Minibinder mutations against a Bradymonadales MBL fold metallo-hydrolase

A phenylalanine on a helix was the most distinctive residue of this site on the MBL fold metallo-hydrolase from Bradymonadales. The site combined greasy and polar helical side chains with loops containing proline, glycine and acidic residues.

Target sequence: MRAASNWLRRRCDPEFNRPREVFMSTNTESTDNPQGASNMIVESLVVGPLQTNVYVIGCTKTRRGAIVDAGGNAARLLKLAEKHELTIESILQTHAHIDHVAAIPEVKRATQAPIYLHPADQFMWQVAPQQGMRFGIQVEPLPDYEHELSDGQRIKVGELECEVIFVPGHSPGSVAFYFAEHALVLSGDVLFAGSMGRVDLPGSDPNAMRKSLERMKQLPDDTRVLSGHGPETSIGREKKLNPFLRGGW

Starting sequence of the 94-residue minibinder: MSKKEEVEEVMREFLRKYGYSEEEIEEYVELMREALEEYPIPAEEMTDQEFAKFFHELLEALFGDIGLKVDWKKVRMPLRQKAEILLHLYFPVN

Here is the predicted structure of the unmutated complex.
Amino acid sequence: MRAASNWLRRRCDPEFNRPREVFMSTNTESTDNPQGASNMIVESLVVGPLQTNVYVIGCTKTRRGAIVDAGGNAARLLKLAEKHELTIESILQTHAHIDHVAAIPEVKRATQAPIYLHPADQFMWQVAPQQGMRFGIQVEPLPDYEHELSDGQRIKVGELECEVIFVPGHSPGSVAFYFAEHALVLSGDVLFAGSMGRVDLPGSDPNAMRKSLERMKQLPDDTRVLSGHGPETSIGREKKLNPFLRGGW
Amino acid sequence: MSKKEEVEEVMREFLRKYGYSEEEIEEYVELMREALEEYPIPAEEMTDQEFAKFFHELLEALFGDIGLKVDWKKVRMPLRQKAEILLHLYFPVN
């Protein structure tokens, strides 16, 4: 085995295949709570070098909350929760790509809240430090998640309730969190304004993504889409304007 | 398709995208075949988890230790996806 490694080193010279540098961005300005039901708090931050949207969800009646995708800037996420006097009782993960999990160790230490993940992303969870190294991001080994997500599962955040929608394709364990009574979905990286999540990454599945996009189209048109990247949109808008929902790919 | 053939296909697809020639790709595939002949468990008798563990060990021998420790009992994905992710971790980003 080691003799073959010498041959491979000549073929894999780092100068020939130099890794791309990744810029760290700390654009962490909070946005105003989006228009929605009066008993629900929704705060977002844009974090990290991939400009990832991360969310704080809270129930105004109980002051119980959740963090959705602890992707970065744990201090700002926790400050948003504190601003609204929320007790964070769950950490809900849409998937396990590095930009959605990099703050998990810090958030877990601060809140002790149970982590929810779909088990099809378990391998990416285990290898998060090595994935971070590829992007020049130092990530601690992630703590074990306590709860496995599944399609159709219902999760409470205080008196708020969402349904878990299994939407694989971008990652094998991608889910969306659908708050039907509040007409909003936290979609992770399945659907973006005018686009969709990449399906050319390790573990991606374009055929699964096609089916997942069809599932997203079945949500009511007035459903707000709060995704992992880019601006808020709606199911109705994307059905009209998004080429990936029109089937041409 | 056998587990061996499936992982060979993944290797060819990955190395081709990474920029290796067909001749170089065949040399890598032959290295895996030689390692399988010496492995204590015959390839046709391996489970998906056992084959993924073998493939991880092969990549470490070829490219060096990157500090990766995997609890294969917890990994719930097809062998093809396990192999794709492993390859991506041992090769630099283009």
């Amino acid at each position: 085995m080691r003799a073959a490694s010498n041959w491979l080193r000549r073929r894999c010279d780092p100068e020939f295949n130099r890794p791309r540098e990744v810029f760290m961005s700390t654009n962490t300005e909070s946005t105003d709570n989006p228009q929605g039901a009066s008993n629900m708090i929704v705060e977002s931050l844009v974090v990290g070098p991939l400009q990832t949207n991360v969310y704080v969800i809270g129930c105004t009646k109980t002051r119980r909350g959740a963090i959705v995708d602890a992707g970065g800037n744990a201090a700002r996420l926790l400050k948003l929760a504190e601003k609204h006097e929320l007790t964070i009782e769950s950490i809900l993960q849409t998937h396990a790509h590095i930009d959605h999990v990099a703050a998990i160790p810090e958030v877990k230490r601060a809140t002790q809240a149970p982590i929810y993940l779909h088990p099809a992303d378990q391998f990416m969870w285990q290898v998060a430090p090595q994935q971070g190294m590829r992007f020049g991001i130092q990530v601690e080994p992630l703590p074990d998640y306590e709860h496995e997500l599944s399609d159709g599962q219902r999760i409470k955040v205080g008196e708020l309730e969402c349904e878990v929608i299994f939407v694989p394709g971008h990652s094998p364990g991608s889910v969306a969190f659908y708050f039907a009574e509040h007409a909003l979905v936290l979609s992770g990286d399945v659907l973006f304004a005018g686009s969709m999540g990449r399906v050319d990454l390790p573990g991606s599945d374009p055929n699964a993504m096609r089916k997942s996009l069809e599932r997203m189209k079945q949500l009511p048109d007035d459903t707000r889409v709060l995704s992992g990247h880019g601006p808020e949109t709606s199911i109705g808008r994307e059905k009209k304007l998004n080429p990936f929902l029109r089937g041409g790919w | 398709m056998s587990k061996k053939e499936e992982v060979e296909e993944v290797m060819r697809e990955f190395l081709r995208k990474y920029g290796y020639s067909e001749e170089e790709i065949e040399e890598y595939v032959e290295l895996m075949r030689e390692a399988l002949e010496e492995y204590p468990i015959p390839a046709e008798e391996m489970t998906d988890q056992e084959f993924a563990k073998f493939f991880h060990e092969l990549l470490e021998a070829l490219f060096g230790d990157i500090g990766l420790k995997v609890d294969w009992k917890k990994v719930r994905m097809p062998l093809r996806q396990k192999a794709e992710i492993l390859l991506h971790l041992y090769f630099p980003v283009n």

Every structure and binding outcome here was computed, and none was measured. Each candidate was made from, and compared with, the best design up to that point, called the parent sequence.

Candidate 1. Predicted binding after E27H remained comparable. The starting binder could not be placed reliably on the target, and the histidine that replaced its helix 2 glutamate found no consistent partner there. The mutation was not kept.

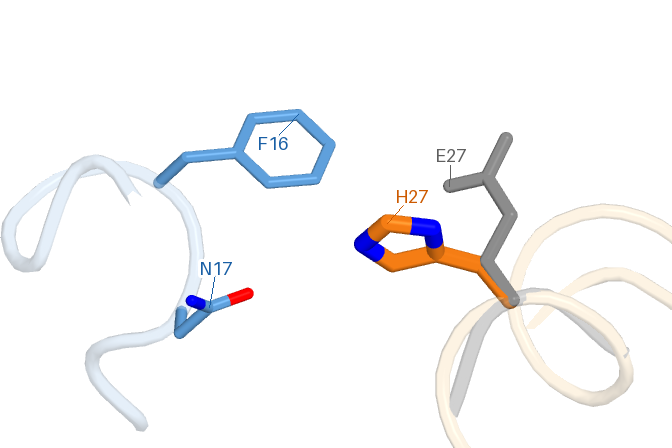
E27H near target F16 and N17, with the old side chain in gray, the new one in orange and target residues in blue. In every panel, a dashed line is a polar contact in that particular model; only those that persist from model to model count as bonds in the text.

Candidate 2. Adding L89K was expected to make binding weaker. It put a charge in place of a leucine on binder helix 4, which may have spoiled a hydrophobic surface. Neither version docked convincingly, so no contacts supported that reading. The leucine stayed.

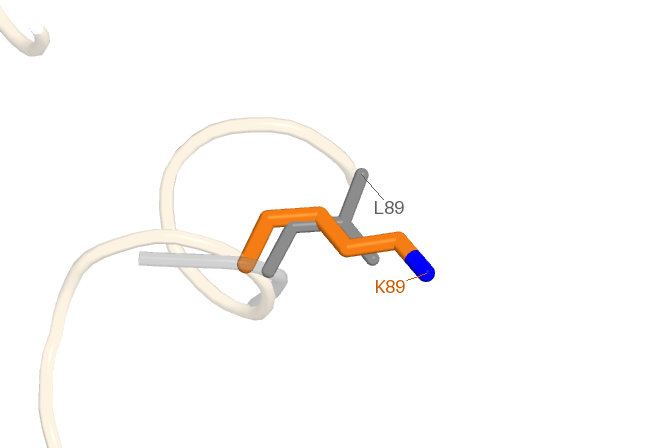
L89K, with no target residue close enough to draw.

Candidate 3. The Y18L/K74L variant probably bound worse, according to the prediction. Leucines replaced the binder's helix 1 tyrosine and a loop lysine, removing a ring and a charge. Placement was uncertain before and after, leaving the loss unexplained, and both mutations were dropped.

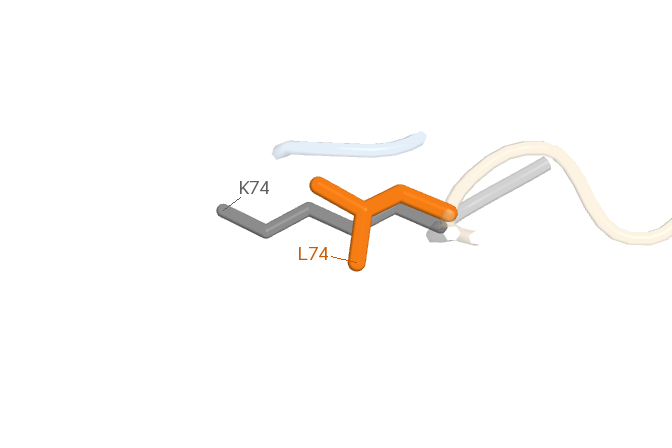
K74L, with no target residue within drawing distance.

Candidate 4. What R76M did to computed binding was reduce it. Methionine kept a long side chain in this binder loop but gave up the ability to form a salt bridge. With neither version reliably positioned, no lost partner could be identified at this stage. The arginine was retained.

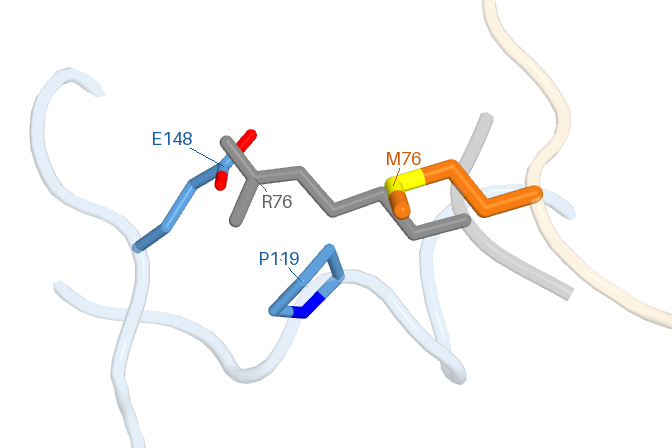
R76M with target P119 and E148.

Candidate 5. For L58F/H88F, the predicted call was better. The binder now took up a defined position, with F88 on helix 4 resting against target R134, F135 and P202 and making a backbone hydrogen bond to R134. Phenylalanine plausibly suited that largely nonpolar patch better than histidine. Binder F58, on helix 3, had no lasting target contact but may have firmed up the fold, so neither mutation could take sole credit. Both entered the parent sequence.

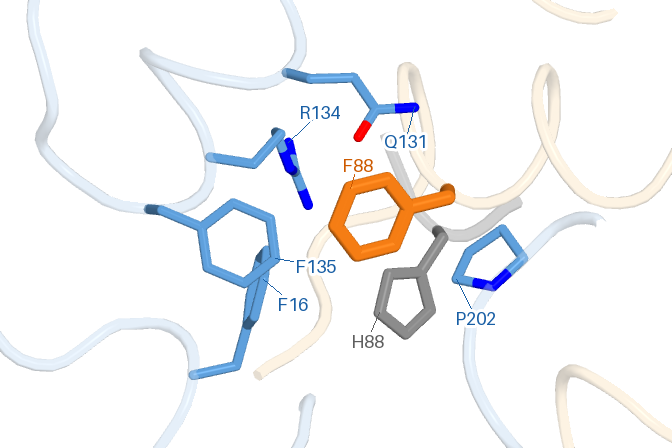
H88F with target F16, Q131, R134, F135 and P202.

Candidate 6. After L68R/K69F, the modelled binder held on far more loosely than the parent sequence. In the binder's loop, L68 had lain against target V127 and Q130, and K69 had made a backbone hydrogen bond to target Q126. The variant no longer docked reliably and was discarded. A charge beside the target's valine was a likely cause, although K69F may have contributed.

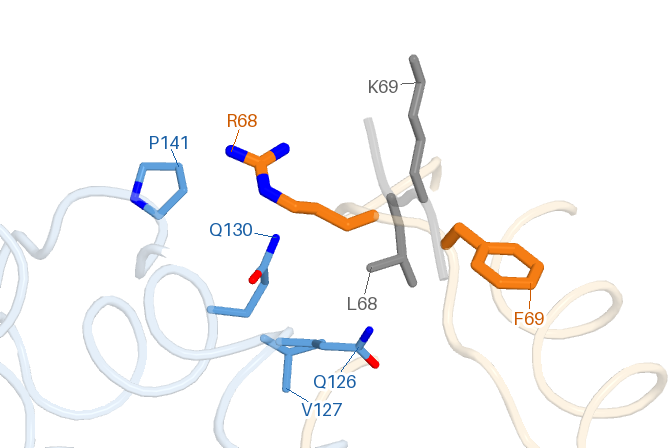
L68R/K69F with target Q126, V127, Q130 and P141.

Candidate 7. Computed binding after R76K/N94D remained comparable. Binder R76 had formed a salt bridge with target E148, whereas the shorter lysine only grazed target P119, A120 and E148. The binder shifted, and its previously unengaged last residue, now D94, gained a salt bridge with target R2 and a backbone hydrogen bond with target A3. Gain and loss may have cancelled, and neither mutation was kept.

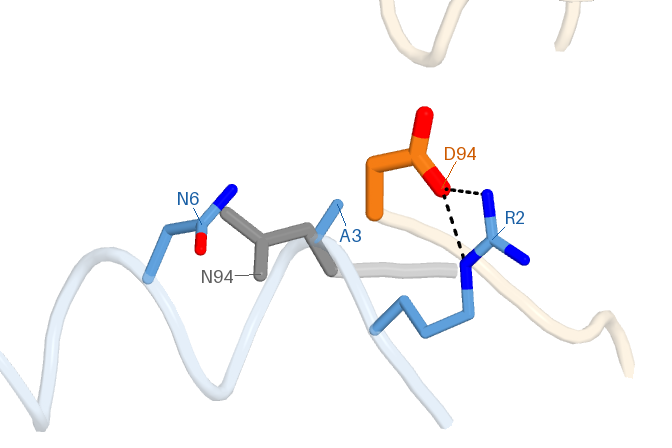
N94D with target R2, A3 and N6.

Candidate 8. Adding L68Q/E84Q was predicted to weaken binding. The first mutation made the binder's contact with target V127 polar. The second neutralized a helix 4 glutamate that had leaned on target P202 and hydrogen-bonded to the backbone of target G203. Either could have explained why the placement became uncertain, and the parent sequence stood.

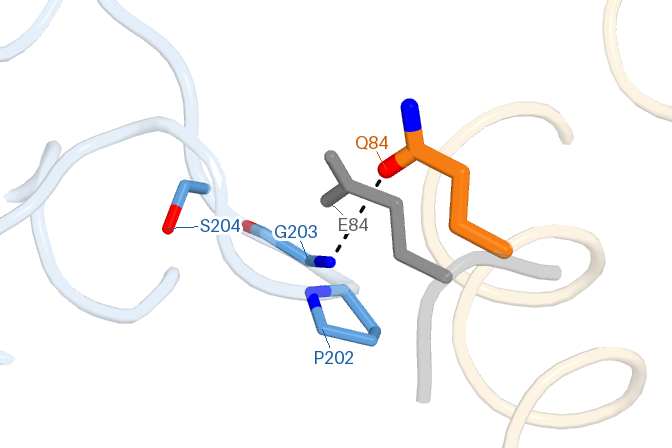
E84Q with target P202, G203 and S204.

Candidate 9. The E24Y/E84F variant bound far worse in the prediction. It lost its defined position and was dropped. Binder E24, on helix 2, had made no regular target contact, so suspicion fell mainly on position 84, where a bulky phenylalanine could not reproduce glutamate's hydrogen bond to the target G203 backbone.

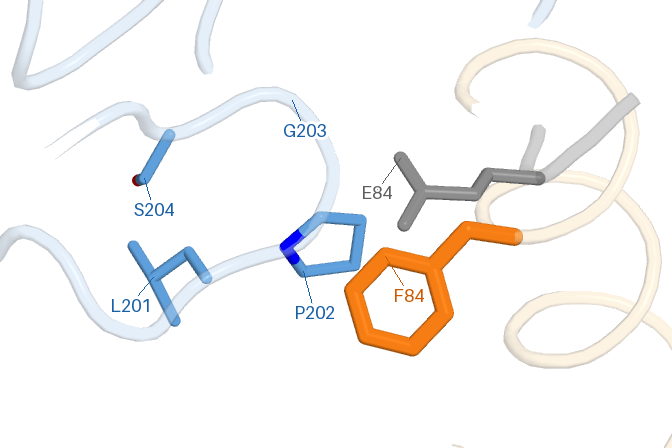
E84F with target L201, P202, G203 and S204.

Candidate 10. The effect of L68I was to improve predicted binding. Isoleucine touched target V127 and Q130 as leucine had, but the binder shifted. Binder I66 gained a backbone hydrogen bond to target Q130, while binder L89 lost contact with target Q131. Branching nearer the backbone may have shaped the loop more favorably while keeping the contact hydrophobic. L68I joined the parent sequence.

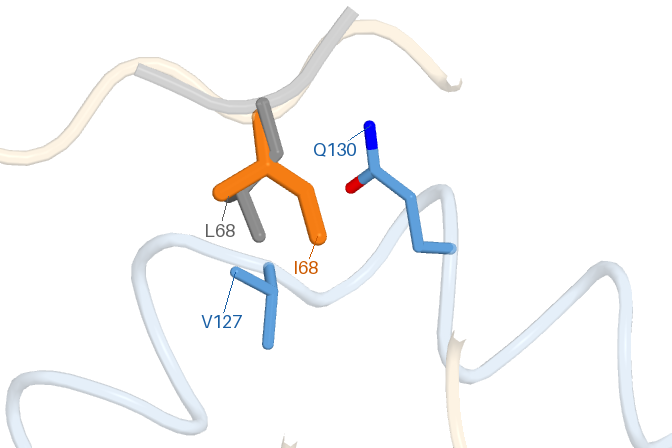
L68I with target V127 and Q130.

Candidate 11. For Y18M, the computed call was no difference. The tyrosine on binder helix 1 had touched target A3, and methionine touched target W7 instead. One nonpolar contact near the target's N terminus apparently served as well as the other, and the tyrosine stayed.

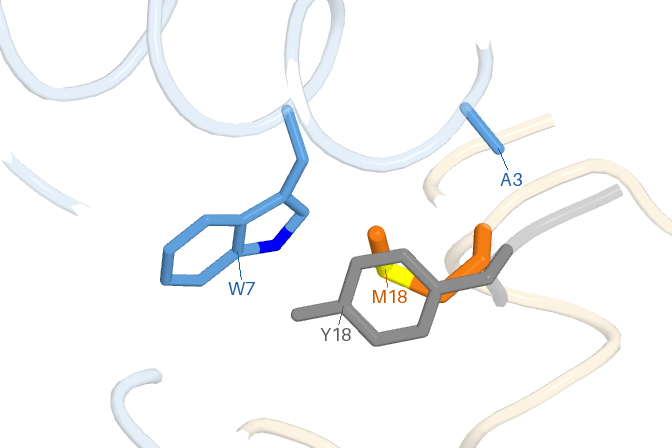
Y18M with target A3 and W7.

Candidate 12. After K69E/I85Y, the binder was expected to hold on about as tightly as the parent sequence. Position 69 kept its backbone hydrogen bond to target Q126 despite the charge reversal. On helix 4, Y85 preserved isoleucine's contacts with target F123, M124, P202 and G203 and added a hydrogen bond to the P202 backbone. As the binder moved, its L89 reached target F123, but its Q81 let go of target P172 and G203. The trade appeared even and was not carried forward.

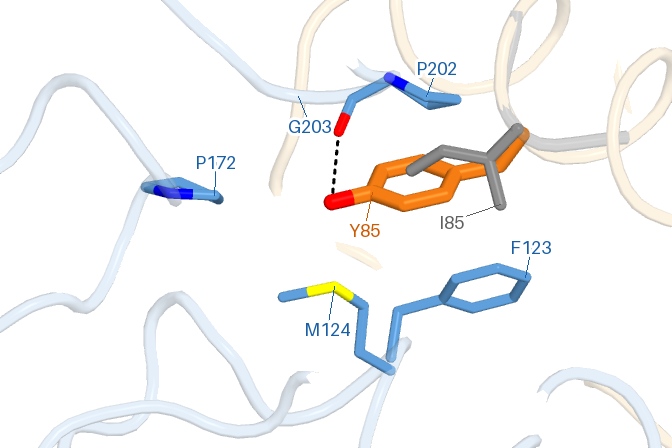
I85Y with target F123, M124, P172, P202 and G203.

Candidate 13. Modelled binding after F91L remained comparable. This binder loop residue made a backbone hydrogen bond to target R134 in both versions, which suggested that the ring was dispensable. A new contact between binder V93 and target R134 brought no evident benefit, and the parent sequence was unchanged.

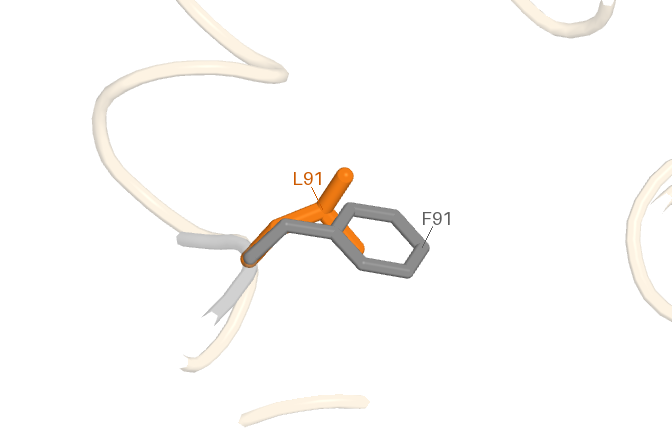
F91L, with no target residue near enough to show.

Candidate 14. Adding K69R/F88S was predicted to make binding no different. Binder S88 kept the backbone hydrogen bond to target R134 and the contact with target P202, but lost the ring's packing against target R134 and F135. Binder R69 only brushed target Q126, and binder I68 left target V127. In the shifted arrangement, binder Y18, D71 and K74 engaged target R134, Q126 and Q122, respectively, perhaps in compensation. The pair was not adopted.

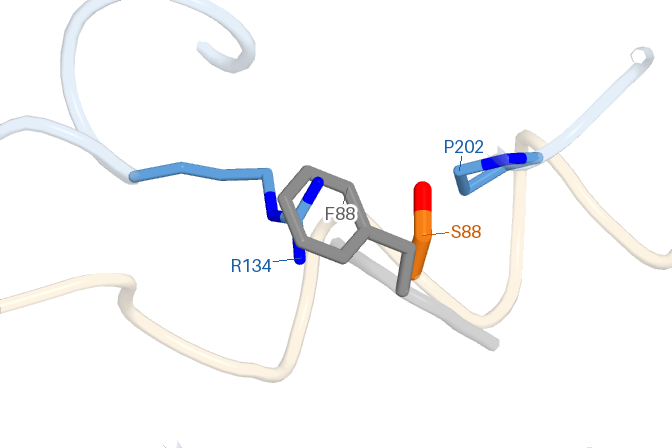
F88S with target R134 and P202.

Candidate 15. The I68L/I85Q variant was computed to bind far worse. Binder L68 still met target V127 and Q130, but it reversed an earlier gain. Binder Q85 retained target F123 and P202 and hydrogen-bonded to the P202 backbone, yet lost target M124 and G203. Binder Q81 also disengaged, though that had been tolerated in candidate 12. Poorer hydrophobic cover at position 85 therefore probably added to the cost of the reversal. New contacts from binder D71, K74 and L89 did not rescue the variant, and it was discarded.

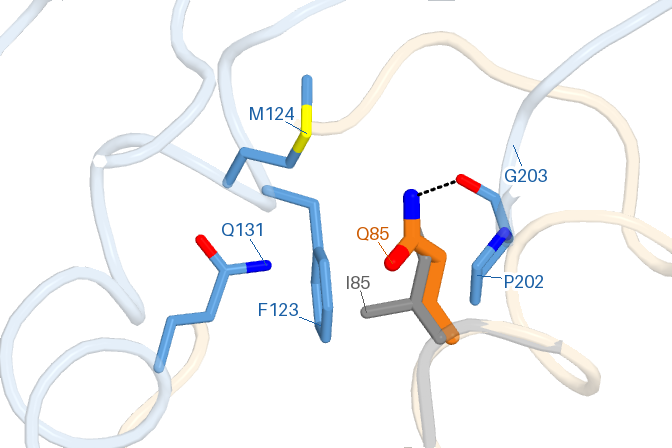
I85Q with target F123, M124, Q131, P202 and G203.

Candidate 16. What K82V/F91I did to predicted binding was improve it greatly. On binder helix 4, K82 had lacked a stable partner, whereas valine sat against target F123. Binder I91 kept the backbone hydrogen bond to target R134. The binder resettled, with its D71 and L89 gaining backbone hydrogen bonds to target Q126 and R134, respectively, and L89 regaining target Q131. Fuller burial of the F123 ring was a plausible explanation, but neither mutation was tried alone. Both were kept.

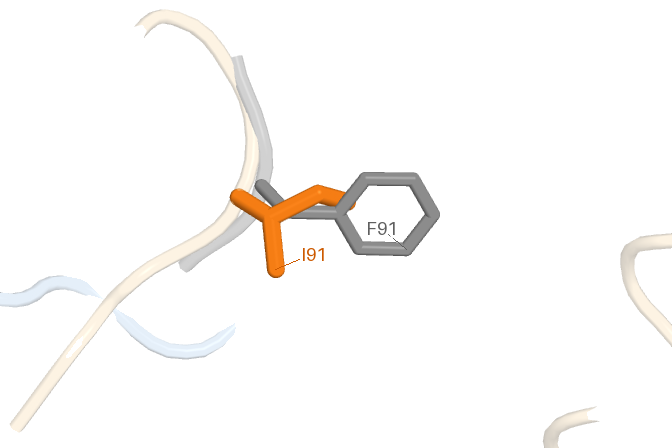
F91I, with no target residue close enough to appear.

Candidate 16 was the best design overall. It carried L58F/L68I/K82V/H88F/F91I, had a confidently modelled interface and was predicted to bind far better than the start.

Final sequence: MSKKEEVEEVMREFLRKYGYSEEEIEEYVELMREALEEYPIPAEEMTDQEFAKFFHEFLEALFGDIGIKVDWKKVRMPLRQVAEILLFLYIPVN

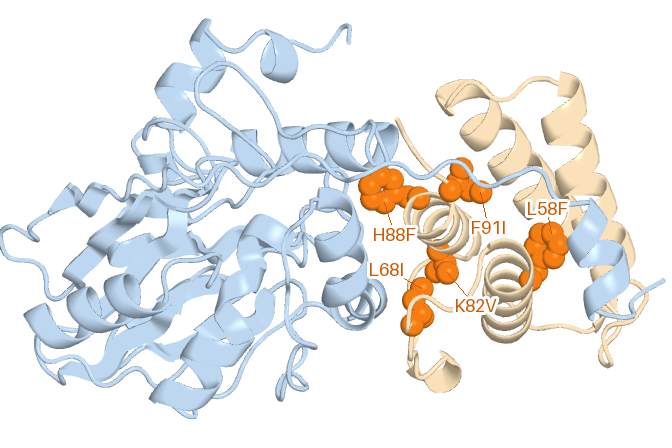
The whole final complex, with the target in pale blue, the binder in pale orange and side chains that differ from the start as orange spheres.

The predictions favored a hydrophobic surround for target F123, supplied by binder V70, W72, V75, M77, V82, I85 and L86. At binder position 85, isoleucine and tyrosine both served, and both also reached target M124. Isoleucine was preferred to leucine at binder position 68, where it joined L89 against target V127 and Q130. The favored polar anchors were binder R76, paired with target E148, and binder E84, bonded to the target G203 backbone. Backbone hydrogen bonds to target Q126, Q130 and R134 extended the interface, and binder positions 69, 88 and 91 each tolerated more than one side chain.

The predictions disfavored lysine at binder position 89 and methionine at 76, both tried in the starting design. On the less certain evidence of paired mutations, they also argued against polar or charged residues at 68, glutamine at 85 and replacing the glutamate at 84.